Mutating a minibinder against Peptidase S51

The target is Peptidase S51 from the Terrabacteria group, possibly a single domain of it: MKLLLTDSGIKNASIQDVLVDLLGKPIAESSAWMRESGLAELLPSLPDMVYVGLSAGSVVMTPRVGEEFVGWKPPAGGDRALGVVDVSIFPHLDHPACPDNTMAAAERWAARITGPAYAIDEQTAIKVAGGAVEVVSEGHWKLF

The starting design is a 64-residue minibinder: QHSGAWLYDPDANNPVYEFEADYDGDEVTFRVYRRDDDGNIVEVDPDDPVFISFKNLFEPFARI

This is the structural model for those sequences.
Amino acid sequence: MKLLLTDSGIKNASIQDVLVDLLGKPIAESSAWMRESGLAELLPSLPDMVYVGLSAGSVVMTPRVGEEFVGWKPPAGGDRALGVVDVSIFPHLDHPACPDNTMAAAERWAARITGPAYAIDEQTAIKVAGGAVEVVSEGHWKLF
Amino acid sequence: QHSGAWLYDPDANNPVYEFEADYDGDEVTFRVYRRDDDGNIVEVDPDDPVFISFKNLFEPFARI
Repeated sequence: MKLLLTDSGIKNASIQDVLVDLLGKPIAESSAWMRESGLAELLPSLPDMVYVGLSAGSVVMTPRVGEEFVGWKPPAGGDRALGVVDVSIFPHLDHPACPDNTMAAAERWAARITGPAYAIDEQTAIKVAGGAVEVVSEGHWKLF
Repeated sequence: QHSGAWLYDPDANNPVYEFEADYDGDEVTFRVYRRDDDGNIVEVDPDDPVFISFKNLFEPFARI
């Protein structure tokens, strides 16, 4: 599975170009990957599928979201998510609708995160494909 | 506030699943759409296991 984890969706041409490139991958390459792995037949996810996340849809793919982002649920405790990717995401960096989502807040959040921690604004997405993590941005972001 | 996800088959130009969560300041509304074998968009029933799984996954974080 290939992932494009956006803060706020397809907000700019750079993010759109990555989505087009992810969807344009040749079928022959995909077939060879599936046959070679054999594992794709045993897992619920397909290696050629493209997942595009928006806000909560992006952060649920991480191992832990951060307790700052757990909403209304009564405490059974936890900000654990699917852990499909090994990176963590602090969303809505410096967004006018989220005035508490500052770089200082992202730094405090990152101090509690194990593994790579990205703070991203609405013009930023994280591409995860082929075992590689790449930032796609026309805005502001930081890796801690 | 909107959050969601789109799941694409690379052989299709359109998503095979769409997941939407909308927070209006009071309640979160969840919607799931899929494509059937004819390519038509069909809303997934709230009693469907896919809908339930999406809701359970997103619900704690839908106010982000």

The site has two parts. The binder's first strand pairs with the target strand running from Val50 to Leu54. The binder's helix and tail lie across a largely nonpolar patch that includes target Ala56, Val60, Val65, Phe69 and Trp72.

All structures here are models, and every gain, loss or tie in binding is computed rather than measured. Each mutant is built on the best design so far, the incumbent, and compared with it. Residues belong to the binder unless assigned to the target.

1. Pro10Ala is predicted to be harmless, though no improvement. The proline, in the loop after the first strand, rests on target Asp48 and Met49, while alanine only grazes target Leu23. New contacts from Tyr8 to target Leu19 and from Val16 to target Met49 may compensate. The incumbent stays.

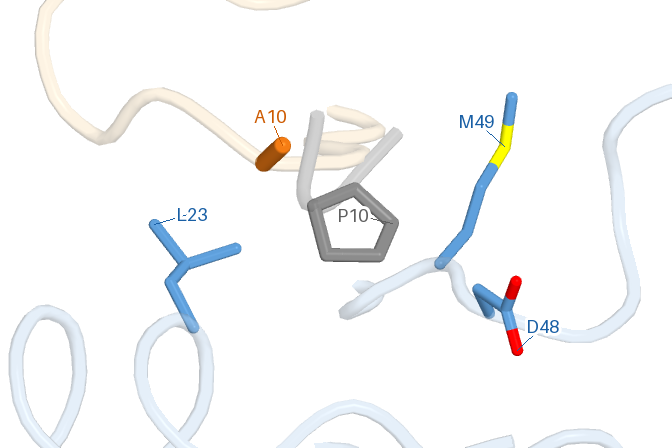
Pro10Ala near target Leu23, Asp48 and Met49, with the old side chain gray, the new one orange and target residues blue. Dashes in these pictures mark polar contacts in a single prediction; only those that persist from model to model count as bonds in the text.

2. Leu7Ile+Leu57Asn+Pro60Asn is expected to reduce affinity and is dropped. Ile7 keeps target Met49 and Tyr51 and adds target Leu46. Asn60 retains the backbone hydrogen bond to target Gly71, and Asn57 still meets target Val60 and Leu82. An amide may sit poorly against those greasy side chains, but no mutation is isolated.

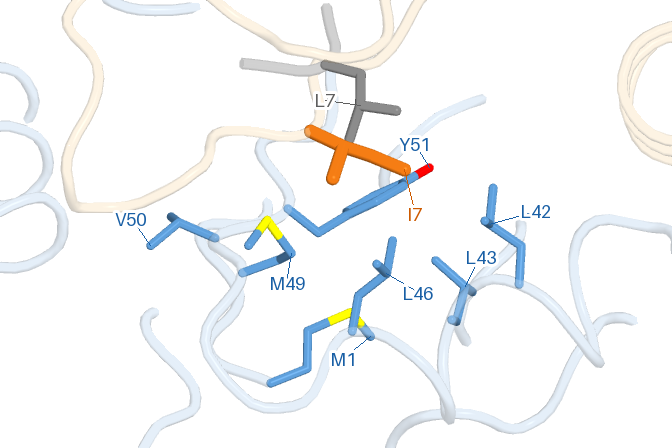
Leu7Ile among target Leu46, Met49 and Tyr51.

3. With Gly4Ile+Leu7Phe+Arg63Ile, predicted affinity is lower, so the incumbent stands. Ile4 preserves the backbone bond to target Leu54, Phe7 reaches further to target Met1 and Leu46, and Ile63 remains peripheral. However, the binder shifts, and Ser3 leaves target Ser55 and Ala56. The added bulk may unseat the strand.

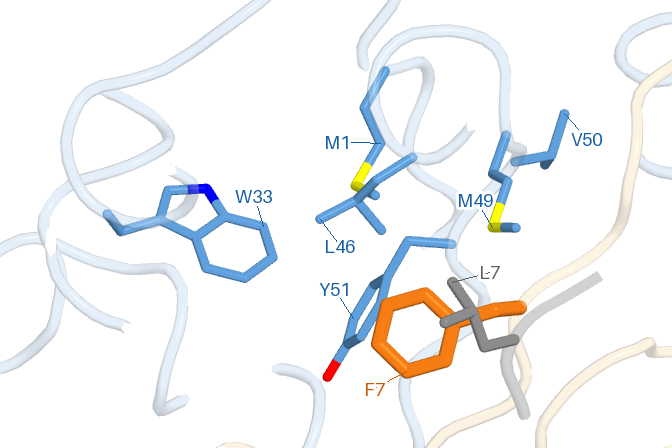
Leu7Phe with target Met1, Leu46, Met49 and Tyr51.

4. Phe58Tyr gives a poorer predicted binder and is set aside. This helix residue lies against target Ala56, Gly57 and Val60. Tyrosine keeps those contacts and adds a hydrogen bond to target Tyr51. Perhaps the bond does not repay the cost of taking a hydroxyl out of water.

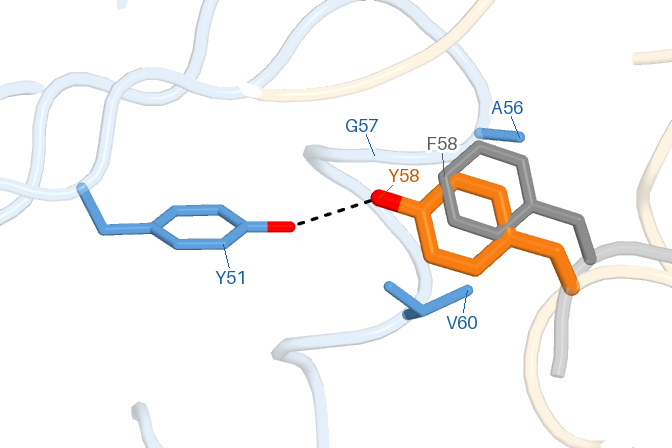
Phe58Tyr beside target Tyr51, Ala56, Gly57 and Val60.

5. Asp11Gly is predicted to be helpful and becomes the incumbent. The loop aspartate lay against target Ile27, whereas glycine makes a backbone hydrogen bond with target Leu23. Asp9 meanwhile eases off target Met49. The gain may come from the new bond, or simply from removing a charge beside a nonpolar side chain.

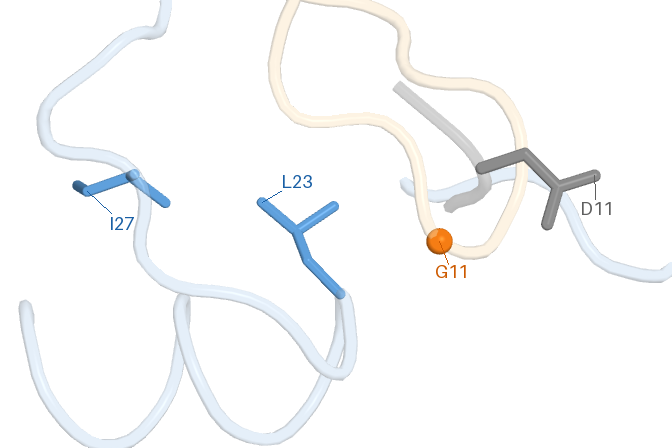
Asp11Gly next to target Leu23 and Ile27.

6. The predicted effect of Tyr17Ser is negative, and tyrosine stays. From the second strand, its ring reaches target Met34, while serine makes no lasting contact. The binder moves, losing the His2 contact with target Leu54 and the Pro60 bond to target Gly71. The ring may help brace the whole arrangement.

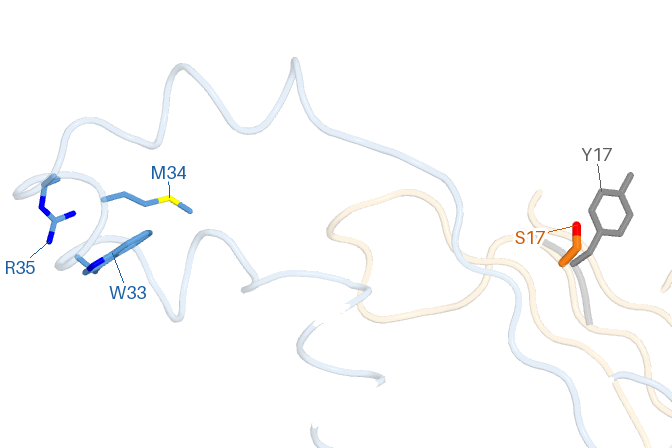
Tyr17Ser near target Trp33, Met34 and Arg35.

7. Pro15Asn is expected to reduce affinity sharply and is discarded. Neither loop residue holds a steady contact with the target, so the contacts at this position cannot explain the loss. The binder does settle differently, with Arg63 leaving target Trp72. Proline restricts the backbone and may be holding this loop in shape.

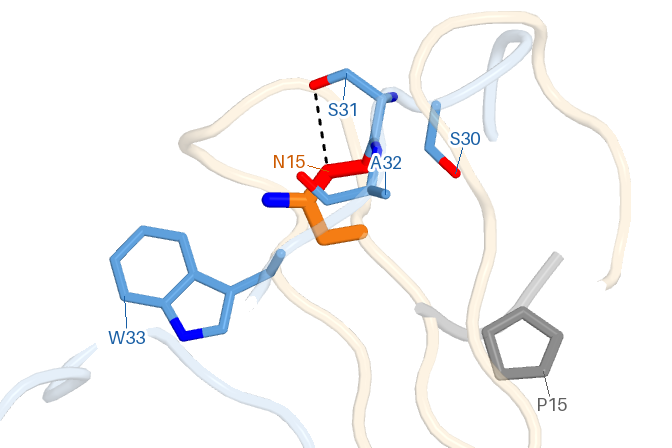
Pro15Asn near target Ser30, Ser31, Ala32 and Trp33, with the old binder laid onto the new pose.

8. Gly4Ala+Asp9Leu+Leu57Thr+Glu59Arg is expected to enhance affinity, and all four mutations are carried forward. Ala4 keeps the backbone bond to target Leu54, and alanine generally suits a strand better than glycine. Leu9 settles against target Met49, which aspartate only brushed. Thr57 still covers target Val60 and Leu82. Arg59 lies against target Trp72 but lacks the glutamate's hydrogen bond to it. Elsewhere, Ser3 bonds to target Ser55 and Arg63 to the backbone of target Phe69. The credit cannot be divided.

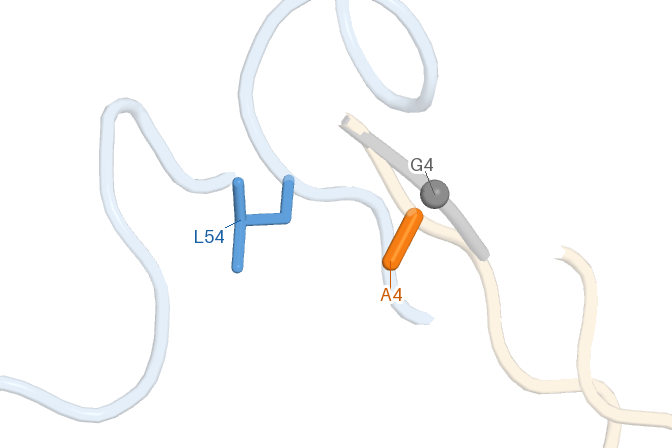
Gly4Ala beside target Leu54.

9. Ala12Glu leaves predicted affinity about the same, and the incumbent is kept. Both residues merely skim target Leu23, although Tyr8 picks up target Val50. This loop position probably faces enough solvent to accept a charge.

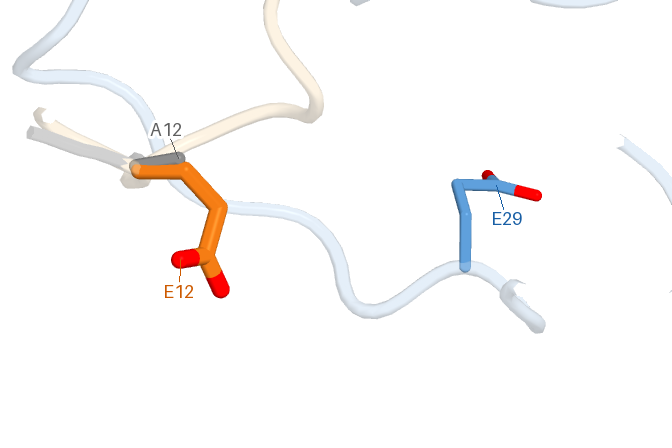
Ala12Glu near target Glu29.

10. Phe58Ile+Ala62His+Arg63Tyr is predicted to be harmful and is not kept. His62 makes fuller contact with target Gly71, and Tyr63 covers target Phe69 to Gly71 but lacks the backbone bond to target Phe69. Ile58 retains target Ala56 while giving up target Gly57 and Val60. That lost coverage is a plausible cause, though the tail mutations may contribute.

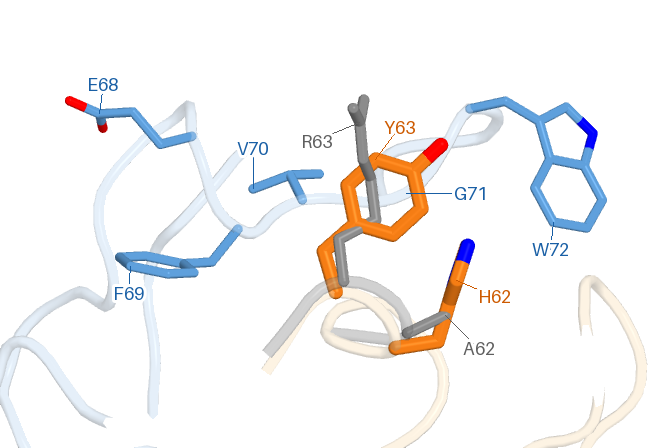
Arg63Tyr and Ala62His along target Phe69, Val70, Gly71 and Trp72.

11. Tyr23Glu+Val42Ser+Arg63Asn yields a better predicted binder, which takes over as the incumbent. Tyr23 only grazed target Ala56, and neither Glu23 nor either residue at 42 keeps up any target contact. Asn63 trades arginine's hold on target Phe69 to Gly71 for a hydrogen bond to the backbone of target Gly71. A short amide may suit that exposed backbone, but its contribution is not isolated. The predicted gain comes despite Gly11 losing its bond to target Leu23 and Leu9 leaving target Met49.

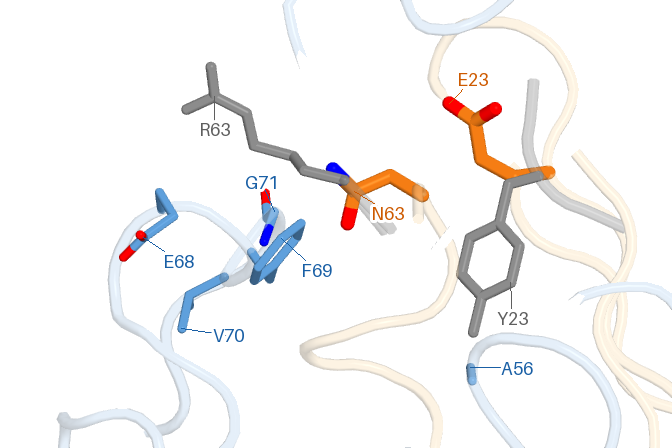
Arg63Asn and Tyr23Glu with target Ala56, Phe69, Val70 and Gly71.

12. For Tyr8Arg+Phe58Met+Pro60Asp+Ile64Val, predicted affinity is far lower, and the incumbent remains. Tyr8 nestles against target Leu23, Val50 and Val52 and pairs with the backbone of target Val50. Arginine abandons all this for a bond to the backbone of target Pro44, and the binder shifts. Met58 loses target Gly57, Asp60 leaves target Trp72 and Pro74, and Val64 moves off target Phe69. A charge at the nonpolar site of Tyr8 is a likely culprit among several.

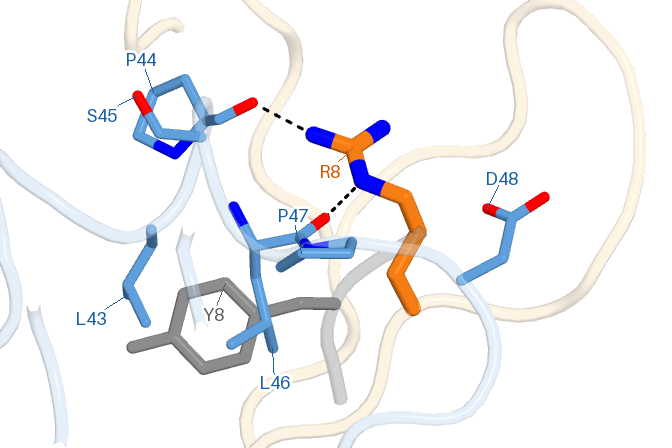
Tyr8Arg near target Leu43, Pro44 and Leu46, with the old binder laid onto the new pose.

13. Ala4Gly+Trp6Phe+Arg59Glu has a negative predicted effect and goes no further. The backbone bonds at 4 and 6 survive. However, the smaller Phe6 touches target Val52 without reaching target Leu54, and Glu59 loses target Trp72. Ser3 also loses its bond to the backbone of target Ala56. Thinner contact on both parts of the site may be responsible.

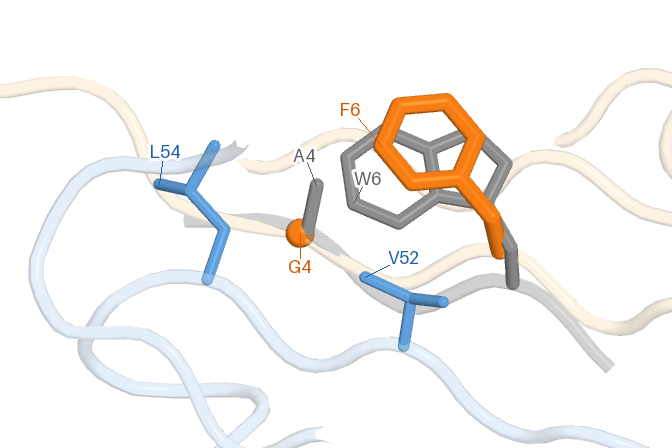
Trp6Phe and Ala4Gly against target Val52 and Leu54.

14. Phe61Tyr is predicted to be harmless but brings no clear gain, so phenylalanine stays. The tail ring still sits among target Val60, Val65, Val70 and Asp79, and tyrosine adds hydrogen bonds to the backbone of target Asp79 and Arg80. These may just offset the hydroxyl's lost bonds to water.

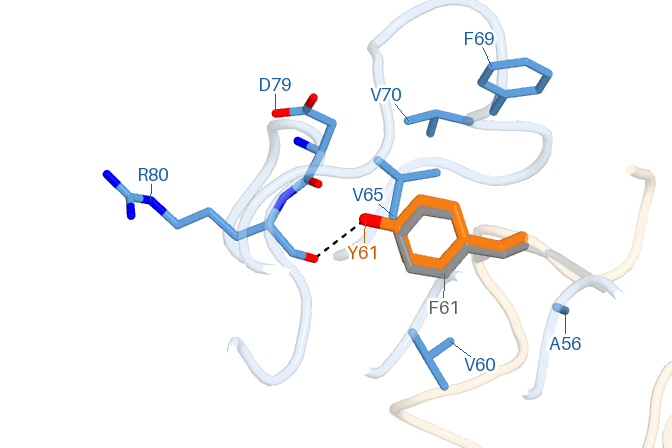
Phe61Tyr among target Val60, Val65, Val70, Asp79 and Arg80.

15. Ala5Met+Tyr8Lys+Gly11Leu is a much poorer predicted binder and is rejected. The model cannot place it reliably, so its contacts are unknown. In the incumbent, Ala5 lies against target Tyr51 and Gly11 skirts target Leu23, Lys25 and Ile27. Crowding is possible at either position, and lysine again puts a charge where Tyr8 meets nonpolar side chains.

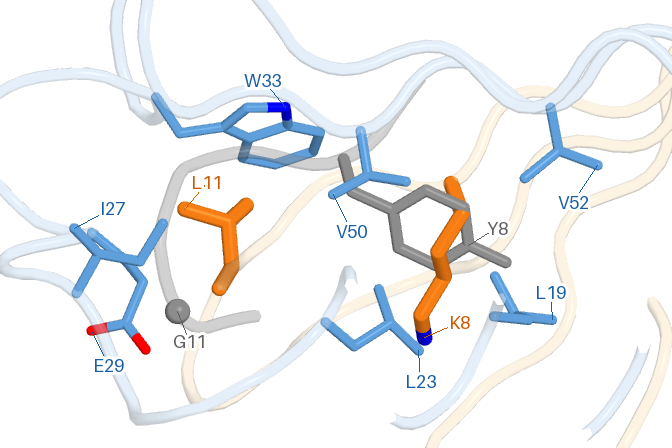
Tyr8Lys and Gly11Leu with target Leu23, Ile27, Val50 and Val52.

16. With Gly11Gln, predicted affinity is essentially unchanged, and glycine is retained. Glutamine leans on target Ile27, which glycine scarcely reaches. Since a neutral side chain fits here, the earlier predicted gain more likely came from removing aspartate than from anything unique to glycine.

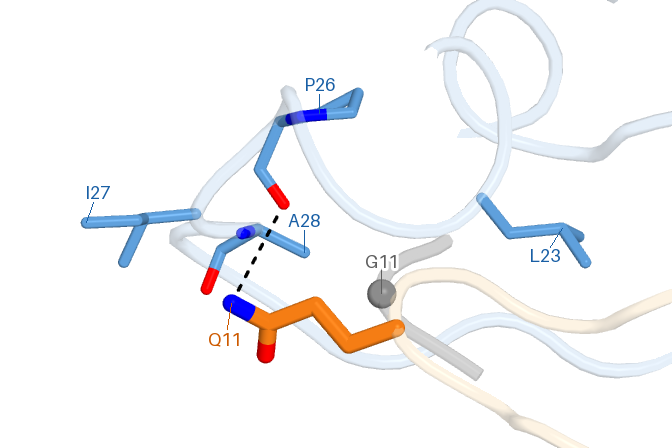
Gly11Gln beside target Leu23, Pro26 and Ile27.

17. The predicted effect of Asp37Ser is neutral, so the incumbent holds. The loop aspartate only brushes target Ser31 and Arg35, and serine makes no persistent contact. Any attraction between the opposite charges seems to count for little.

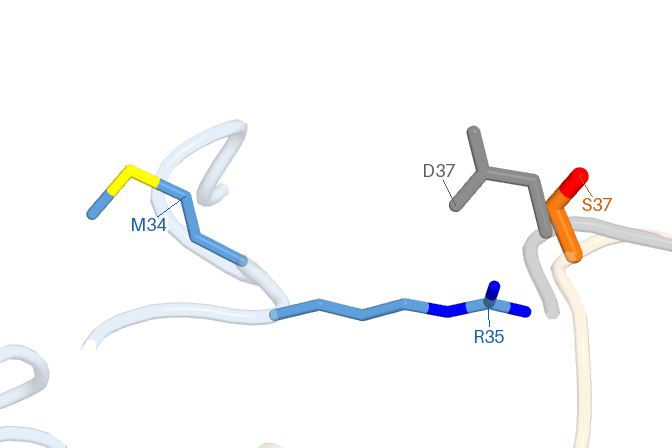
Asp37Ser near target Met34 and Arg35.

18. Tyr8His+Phe58Ser+Phe61Asp is predicted to be severely harmful and is dropped. No dependable binding arrangement emerges. Rings that covered target Val50 and Val52 on the strand, and target Val60 on the patch, give way to smaller, more polar groups. Both parts of the site probably lose hydrophobic contact at once.

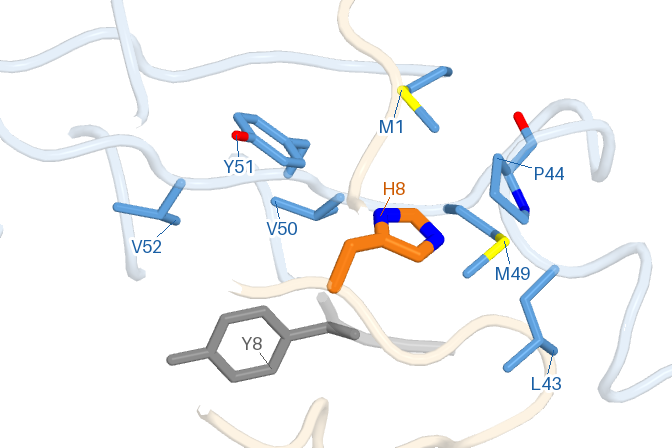
Tyr8His near target Met49, Val50, Tyr51 and Val52, with the mutant laid onto the earlier design's pose.

19. Ala4Gly+Arg59Ala+Asn63Gly is expected to reduce affinity, leaving the incumbent in place. Gly4 still pairs with target Leu54 and Ala59 still touches target Trp72, but Gly63 loses the bond to target Gly71. Pro60 slips off target Trp72 and Pro74, and Ser3 again loses its bond to target Ala56. The glycines may loosen the strand and tail, though neither is tested alone.

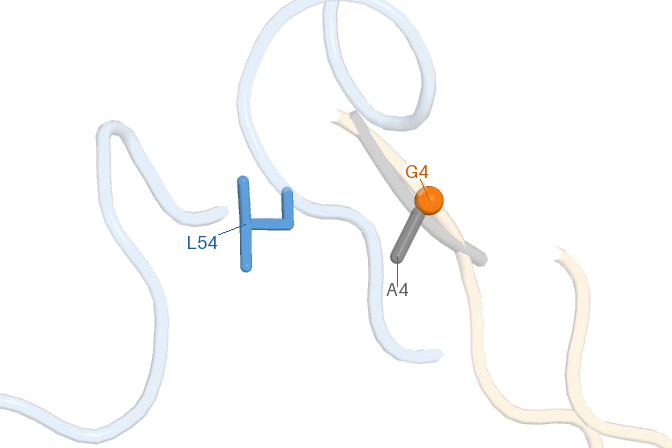
Ala4Gly next to target Leu54.

The best design is mutant 11, a far better predicted binder than the start, with a confidently modelled interface. It carries Gly4Ala+Asp9Leu+Asp11Gly+Tyr23Glu+Val42Ser+Leu57Thr+Glu59Arg+Arg63Asn.

Its sequence is: QHSAAWLYLPGANNPVYEFEADEDGDEVTFRVYRRDDDGNISEVDPDDPVFISFKNTFRPFANI

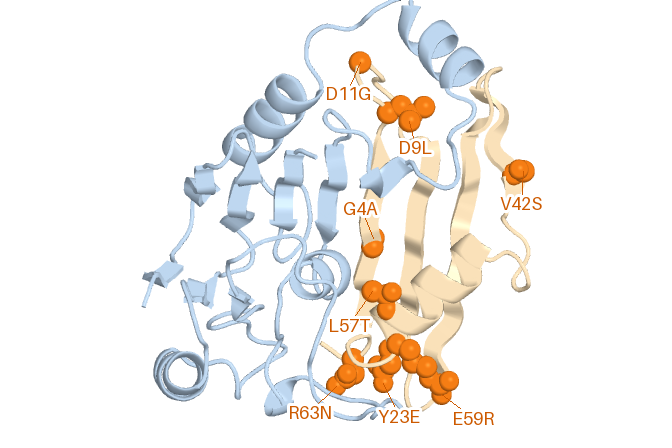
The final complex, with the target pale blue, the binder pale orange and side chains that differ from the start as orange spheres.

What does this target want? Along its strand, the predictions favor backbone pairing from binder positions 4, 6 and 8, with a small alanine at 4, a broad tryptophan at 6 and tyrosine at 8. Every mutant with a charged or more polar residue at 8 fares far worse, though always alongside other mutations. Nearby, they favor an uncharged residue at 11, proline at 15 and the ring of Tyr17.

On the nonpolar patch, the predictions favor phenylalanine at 58 and either phenylalanine or tyrosine at 61, both against target Val60. Arg59 and Pro60 against target Trp72, and Asn63 bonded to target Gly71, belong to the favored combination without separate proof. Positions 10, 12 and 37 tolerate the changes tried. The predictions argue against shrinking the interface rings or adding a hydroxyl at 58, and against assuming that an extra hydrogen bond is a gain.